The starting design is a nanobody that rests against helices and an adjoining loop of an acyl carrier protein from Bacteroidota. Every structure here is modelled, and whatever is called an effect on binding is a computed prediction, not a measurement.

Target: MEKEIKLGVYRILRKLGVNREEIYPEAKFNTDYFFDDMDWNCFLFFIESKFNISISDDEQKELVTVANTIDIVDRHVHAMHIN

Starting design: QVQLQESGGGLVQAGGSLRLSCAASGSLDDVLLMGWYRQAPGKEREFVAGILDDEYINYADSVKGRFTISRDNAKNTVYLQMNSLKPEDTAVYYCAVMVLVPSGGSGYRGRLEDYWGQGTQVTVSS

Structure prediction before any mutation:
Amino acid sequence: MEKEIKLGVYRILRKLGVNREEIYPEAKFNTDYFFDDMDWNCFLFFIESKFNISISDDEQKELVTVANTIDIVDRHVHAMHIN
Amino acid sequence: QVQLQESGGGLVQAGGSLRLSCAASGSLDDVLLMGWYRQAPGKEREFVAGILDDEYINYADSVKGRFTISRDNAKNTVYLQMNSLKPEDTAVYYCAVMVLVPSGGSGYRGRLEDYWGQGTQVTVSS
């Protein structure tokens, strides 16, 4: 479950042009990947589409690192009881 | 460079339907997303729908169930089928394309570039 979420998030970052060697849980979107508004909007689009979730404005404020994203997606997926 | 040509806007009664089209031309090899945005008078531009392929499709909550986005890769055209239209849907609708431009071998990630159409007016009368 979490491994599949992690791999999905990593694949999305690769689609946005992030090199494989630079993808790790502690990486920050703004300071390590230099996401601008366009990068961010695309990232959210892919995440919400891939996992069929809706990330609230308040939750978006928590999305500082790759790990934060995995955690938020994991919360939504477990709330849907998809085991 | 990408050029976008929108069509299909107009005046329609509430409850009616319209189909918007956006034809893209130019350098399309690295297109990530095609989509639709809208801007009503006095409001900020807002996302309506976006598509990469069958797996990556999303809609604004306000249009889910009423609007359908689709893409014809052979024609490099994206469509927005708008059903059950409401006066609140009145806006200028913009087609947008996002392209990933390679870094040129420097080791940096590529950069996203966006391209926008001129917009097409949709007016829904009550």

Numbering runs sequentially along each chain, not by an antibody scheme. The binder's CDR2, helped by L33 of CDR1 and framework residue F47, covers the target's F45, F46 and K50. CDR3 lies across the target's M38 and C42 and reaches its loop at G17 to N19. Each design is made from the best one so far, called the reference, and swaps are always in the binder.

Problem. A design introduces L32A, G107L and L112R. L32 grazes the target's K15, L16 and F46, G107's backbone hydrogen-bonds to its N19, and L112 packs against its M38 and C42. What happens to binding?

Solution. Predicted binding decreases, and no reliable pose emerges. A charged arginine may suit the nonpolar M38 and C42 poorly, though the swaps cannot be separated. The start remains the reference.

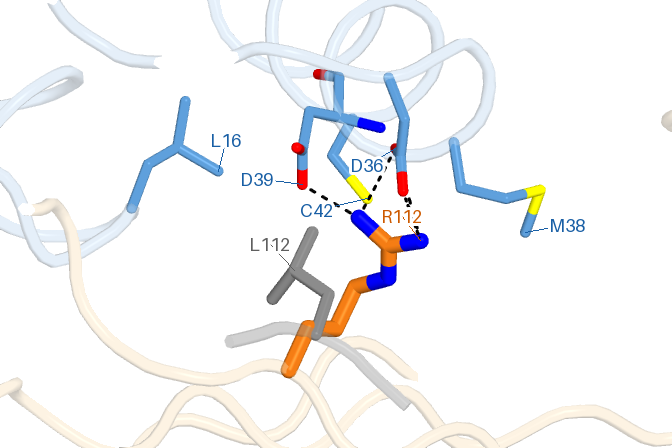
L112R beside the target's M38, D39 and C42, with the old side chain in gray, the new one in orange and target residues in blue. Throughout, dashed lines are the polar contacts of just the one model drawn; some don't hold up in repeat predictions, and the text doesn't count them.

Problem. Binder G50 hardly reaches the target's F45, Y56 lies against its K15, F46 and K50, and N58 rests on its F45. Is binding impaired by G50D, Y56S and N58Y?

Solution. Yes, it is predicted to be impaired, and the binder cannot be placed with confidence. Losing a ring and putting a charge near the target's phenylalanines could both contribute. The swaps are dropped.

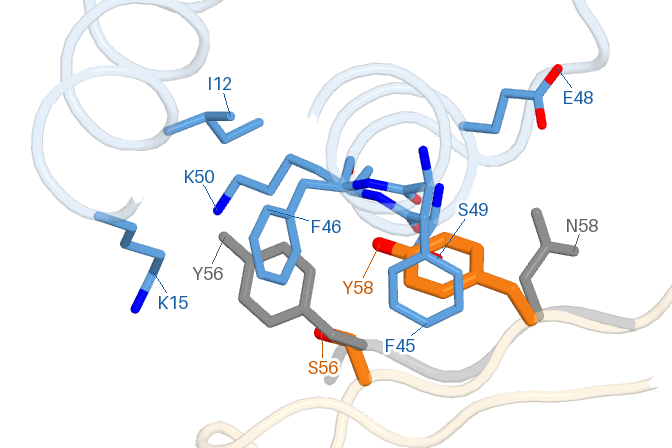
Y56S and N58Y, laid onto the earlier pose, near the target's F45, F46 and K50.

Problem. Y108 in CDR3 only brushes the target's N19. Relative to the reference, would Y108R be expected to raise or lower binding?

Solution. Raise it, most likely. R108 forms a salt bridge with the target's D39, hydrogen-bonds to the backbone of its L16 and Y33, and packs on its V18 and Y33. Binder R109 gives up its contacts there, while the backbones of G107 and R109 pair with the target's N19 and G17. Arginine's long arm and several hydrogen-bond donors seem to fit this acidic site. This design becomes the reference.

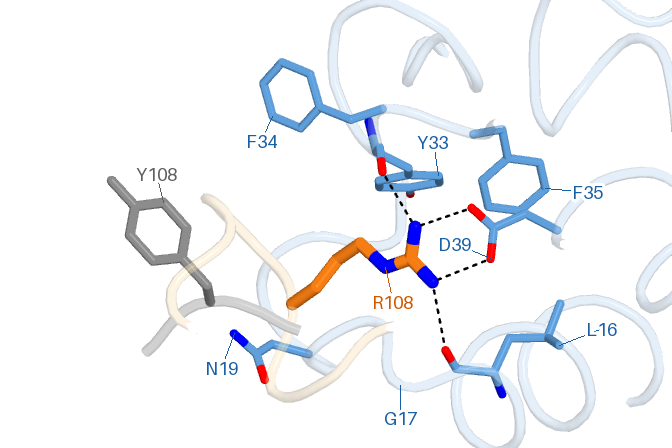
Y108R among the target's L16, Y33, F35 and D39.

Problem. G50 and I57 skim the target's F45, R109 meets its G17, and L112 sits on its M38 and C42. Suppose G50I, I57L, R109K and L112I were introduced. What would happen to binding?

Solution. It would probably weaken greatly, with no dependable pose. Three swaps are conservative, so crowding at position 50 is a plausible but unproven cause. None is kept.

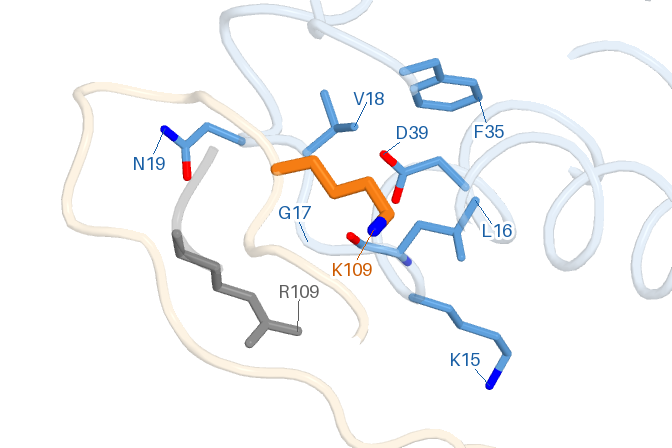
R109K, laid onto the earlier pose, near the target's G17, V18 and N19.

Problem. A design carries Y56Q alone, replacing a CDR2 ring that packs against the target's I12, K15, F46 and K50. What happens to binding?

Solution. Modelled binding decreases. Q56 only grazes the target's S49 and K50, and binder E55 loses its salt bridge to K50. A new bridge from binder D53 to the target's K15 does not compensate. The broad aromatic face probably covers this patch as a slim polar chain cannot, so Y56 stays.

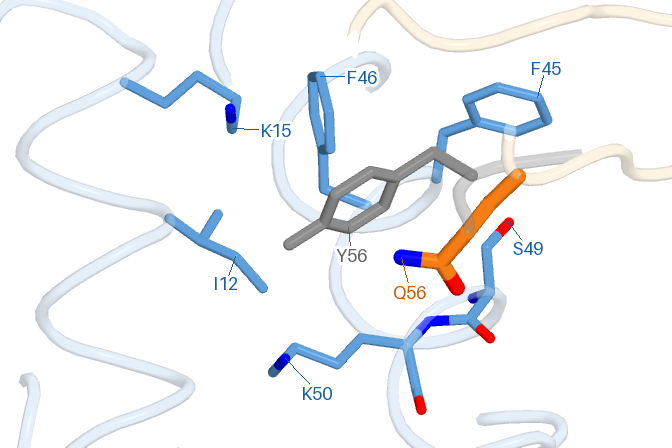
Y56Q beside the target's I12, K15, F46 and K50.

Problem. Binder L33 packs on the target's F45, Y56 covers the patch around its F46, and I57 lightly touches its F45 and S49. Is binding impaired by L33H, Y56Q and I57Y?

Solution. Yes, severely in the prediction, and no convincing pose remains. The loss exceeds that from Y56Q alone, suggesting further harm from the more polar histidine, the bulkier tyrosine or both. The reference stands.

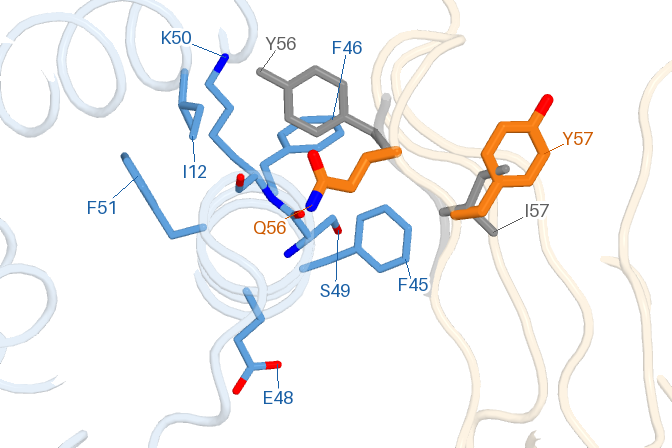
Y56Q and I57Y, laid onto the earlier pose, near the target's F45, F46 and S49.

Problem. G107 and R109 pair backbones with the target's N19 and G17, and G110 skims its L16 and G17. Would G107P, R109V and G110M be expected to raise or lower binding?

Solution. Lower it, most likely. Backbone pairing survives, P107 gains packing on the target's E22 and F34, V109 on its N19 and M110 on its G17. However, binder Y56 leaves the target's I12, and L100 leaves its G17. The contacts do not clearly explain the loss, and the swaps are discarded.

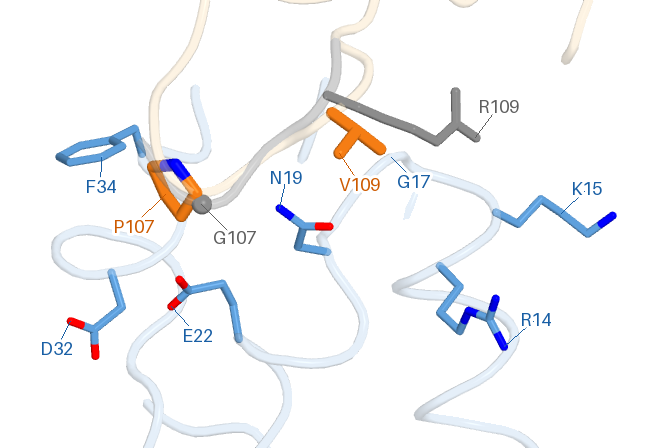
G107P and R109V near the target's G17, N19, E22 and F34.

Problem. L112 lies against the target's M38 and C42. Suppose L112E were introduced alone. What would happen to binding?

Solution. It would probably weaken sharply, and the model finds no trustworthy pose. Glutamate brings charge to a nonpolar contact and may also be repelled by the target's nearby D39. The swap is rejected.

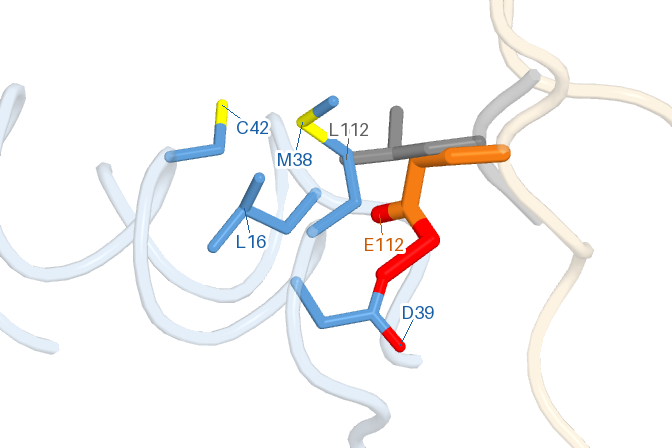
L112E beside the target's L16, M38, D39 and C42.

Problem. A design introduces R109Y, where the arginine packs on the target's G17 and pairs with its backbone. What happens to binding?

Solution. Computed binding increases. Y109 keeps that pairing, packs on the target's R14, G17 and V18, and hydrogen-bonds to R14's backbone. Binder G110 also pairs with G17. With R108 serving the acidic site, a flat ring seems more useful here than a second positive charge. This is the new reference.

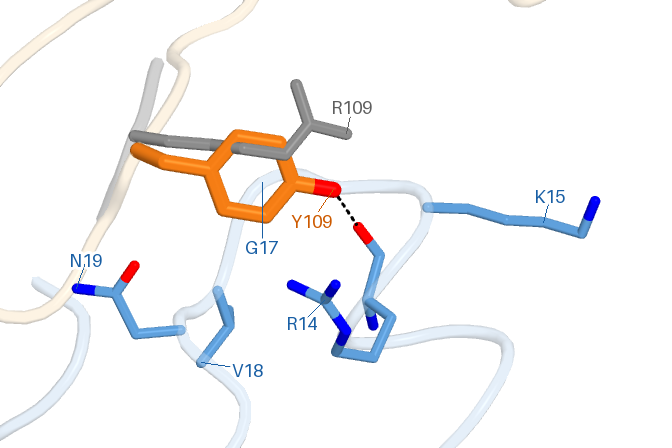
R109Y beside the target's R14, G17 and V18.

Problem. I51 scarcely meets the target's F45, G110 pairs with its G17, and L112 packs on its L16, M38 and C42. Is binding impaired by I51L, G110N and L112K?

Solution. Yes, a large loss is predicted, with no settled pose. Charge at position 112 is again a suspect, although it is not isolated. Nothing carries forward.

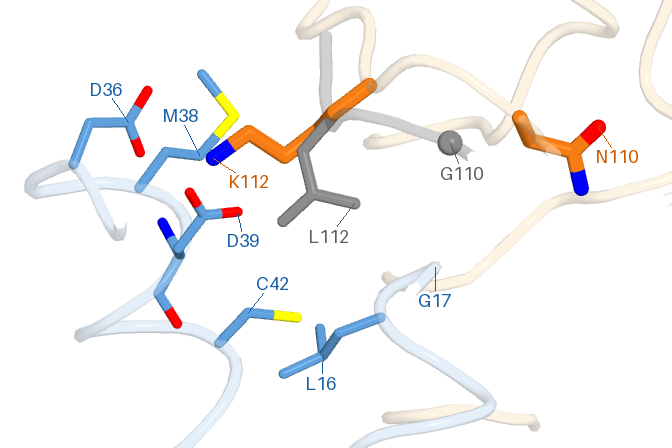
L112K and G110N, laid onto the earlier pose, near the target's G17, M38 and C42.

Problem. G107 bonds to the target's N19, R108 to its L16, Y33 and D39, and L112 rests on its L16, M38 and C42. Would G107R, R108K and L112R be expected to raise or lower binding?

Solution. Most likely lower it a great deal, leaving the pose uncertain. Lysine keeps arginine's charge but not its spread of hydrogen-bond donors, and position 112 is charged again. Any of the three may matter, and the reference holds.

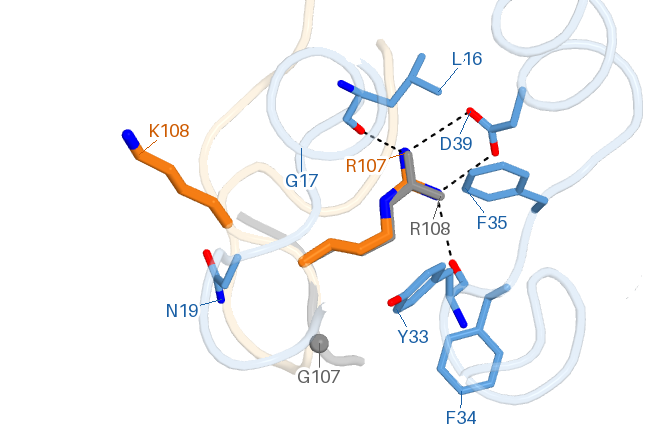
R108K and G107R near the target's N19, Y33 and D39.

Problem. G105 has no lasting contact, G107 bonds to the target's N19, L112 packs on its L16, M38 and C42, and D114 on its M38. Suppose G105S, G107T, L112V and D114T were introduced. What would happen to binding?

Solution. It would likely improve. S105 meets the target's F34, while T107 keeps the N19 bonds, packs on the target's E22 and D32, and hydrogen-bonds to D32's backbone. V112 holds M38 and C42 and adds a backbone hydrogen bond to D39, and T114 stays on M38. Small uncharged side chains may nestle better against this acidic face, but the credit belongs to the set. All four enter the reference.

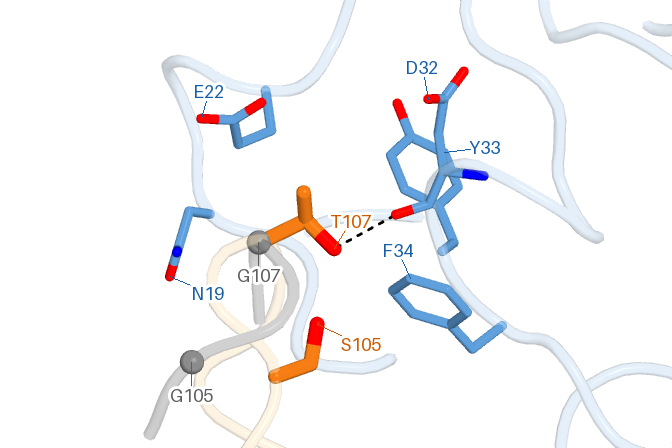
G107T and G105S near the target's N19, E22, D32 and F34.

Problem. A design introduces D30N at a CDR1 position with no persistent target contact. What happens to binding?

Solution. Predicted binding stays about the same. N30 makes no steady contact either, so the charge probably matters little here. The reference keeps D30.

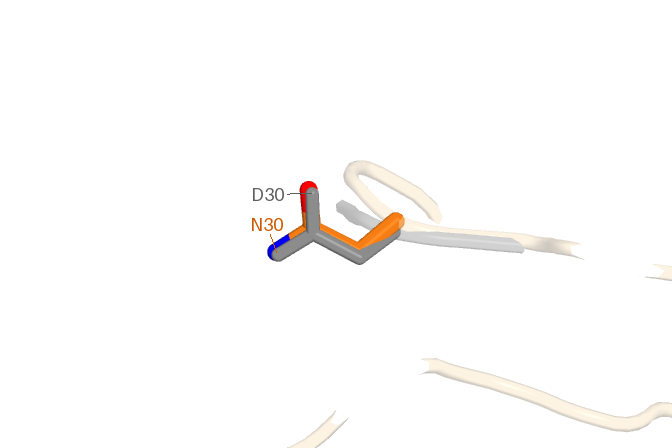
D30N, with no target residue close enough to draw.

Problem. L52 in CDR2 packs against the target's F46. Is binding impaired by L52G?

Solution. No, it is predicted to be roughly preserved. G52 merely skims the target's F45. Binder E55 loses its bridge to the target's K50 and Y56 leaves its K15, but D53 gains a bridge to K15, perhaps offsetting the losses. The reference is unchanged.

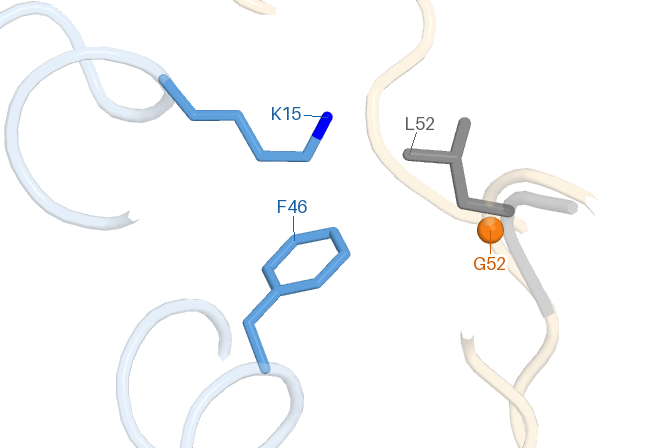
L52G near the target's K15 and F46.

Problem. Binder G50 makes only faint contact with the target's F45. Relative to the reference, would G50T be expected to raise or lower binding?

Solution. Lower it markedly, most likely. T50 packs on F45, but binder F47 loses that ring, L32 leaves the target's C42, and E55 loses its bridge to the target's K50. Glycine probably leaves room for F45 to settle, which also fits the losses in designs with aspartate or isoleucine here. G50 stays.

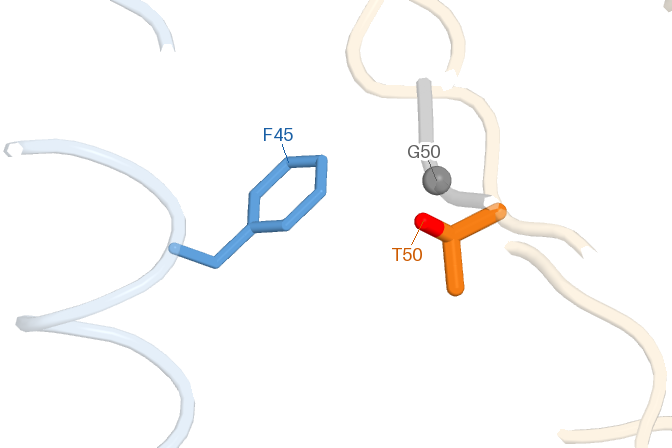
G50T beside the target's F45.

Problem. E55 bridges to the target's K50, T107 contacts its N19, E22 and D32, Y109 spans its R14 and G17 to N19, and G110 pairs with its G17. Suppose E55R, T107A, Y109H and G110S were introduced. What would happen to binding?

Solution. It would probably weaken. R55 finds no steady partner, A107 loses the target's D32, and H109 loses its R14 and V18. Backbone bonds to G17 and N19 persist, so the lost side-chain contacts may collectively be responsible. These swaps are set aside.

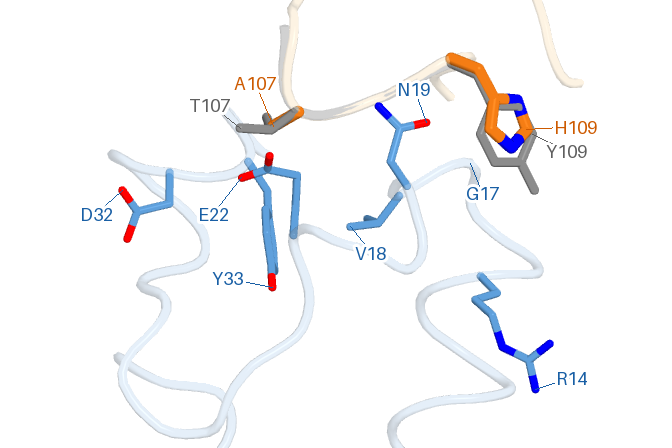
T107A and Y109H near the target's R14, V18, N19 and D32.

Problem. A design introduces L52G, D54E and S106Y. L52 rests on the target's F46, D54 has no regular contact, and S106's backbone bonds to its N19. What happens to binding?

Solution. Modelled binding increases. Y106 keeps the N19 bond and packs on the target's F34, while G52 barely reaches the target and E54 has no steady contact. Since L52G alone changed little, ring-to-ring packing is an appealing explanation, though S106Y is never tested alone. All three join the reference.

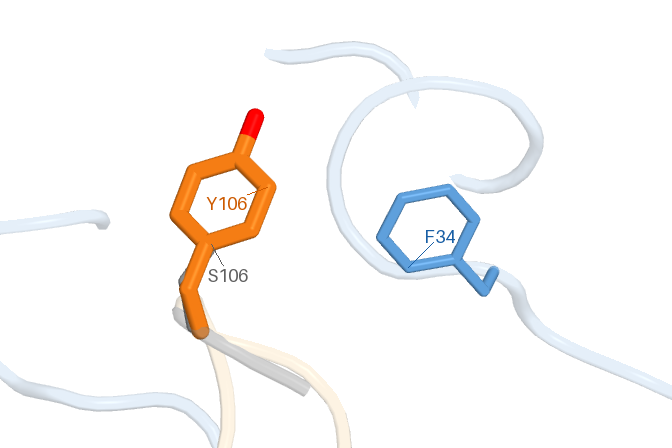
S106Y beside the target's F34.

Problem. Binder L32 packs on the target's K15, C42 and F46, S105 on its F34, and R108 ties together its L16, Y33 and D39. Is binding impaired by L32Q, S105K and R108K?

Solution. Yes, the predicted loss is large. Q32 retains only the target's K15, neither lysine makes steady contact, and binder Y106 loses the target's F34. The missing arginine network is a likely contributor, alongside the lost packing. The swaps are not kept.

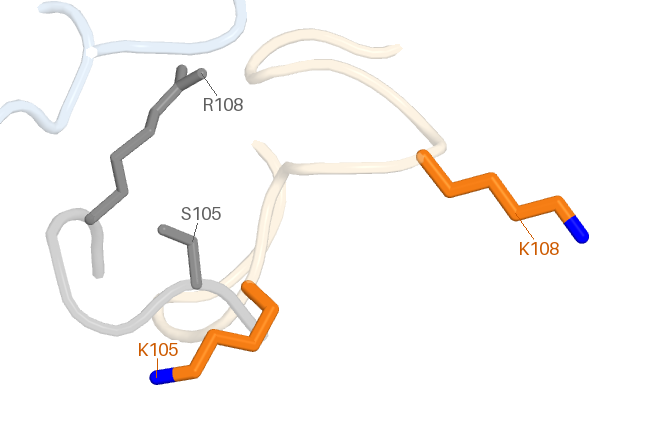
R108K and S105K, with the old binder laid onto the new pose and no target residue close enough to draw.

The best design carries L52G, D54E, G105S, S106Y, G107T, Y108R, R109Y, L112V and D114T. It is predicted to bind far better than the start, with a confidently modelled interface.

Final design: QVQLQESGGGLVQAGGSLRLSCAASGSLDDVLLMGWYRQAPGKEREFVAGIGDEEYINYADSVKGRFTISRDNAKNTVYLQMNSLKPEDTAVYYCAVMVLVPSGSYTRYGRVETYWGQGTQVTVSS

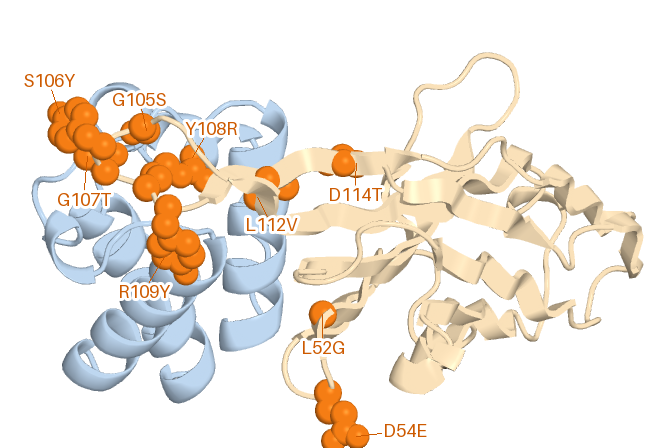
The final complex, with the target in pale blue, the binder in pale orange and side chains that differ from the start as orange spheres.

For this target, the predictions favor a CDR3 whose backbone pairs with the target's G17 and N19. Within it they favor arginine at 108, reaching the target's D39 and nearby backbone, and tyrosine at 109, lying over its R14 and V18. Serine at 105, tyrosine at 106, threonine at 107 and valine at 112 also fit, though they are supported only in combinations. On the target's F45 and F46, the predictions favor an aromatic residue at binder position 56, nonpolar packing from L32, L33 and F47, and the space left by G50. Binder positions 30 and 52 tolerate the swaps tried.

The predictions argue against charge at 112, a side chain at 50 and a slim polar residue at 56. Lysine at 108 also looks unpromising, although it appears only alongside other swaps.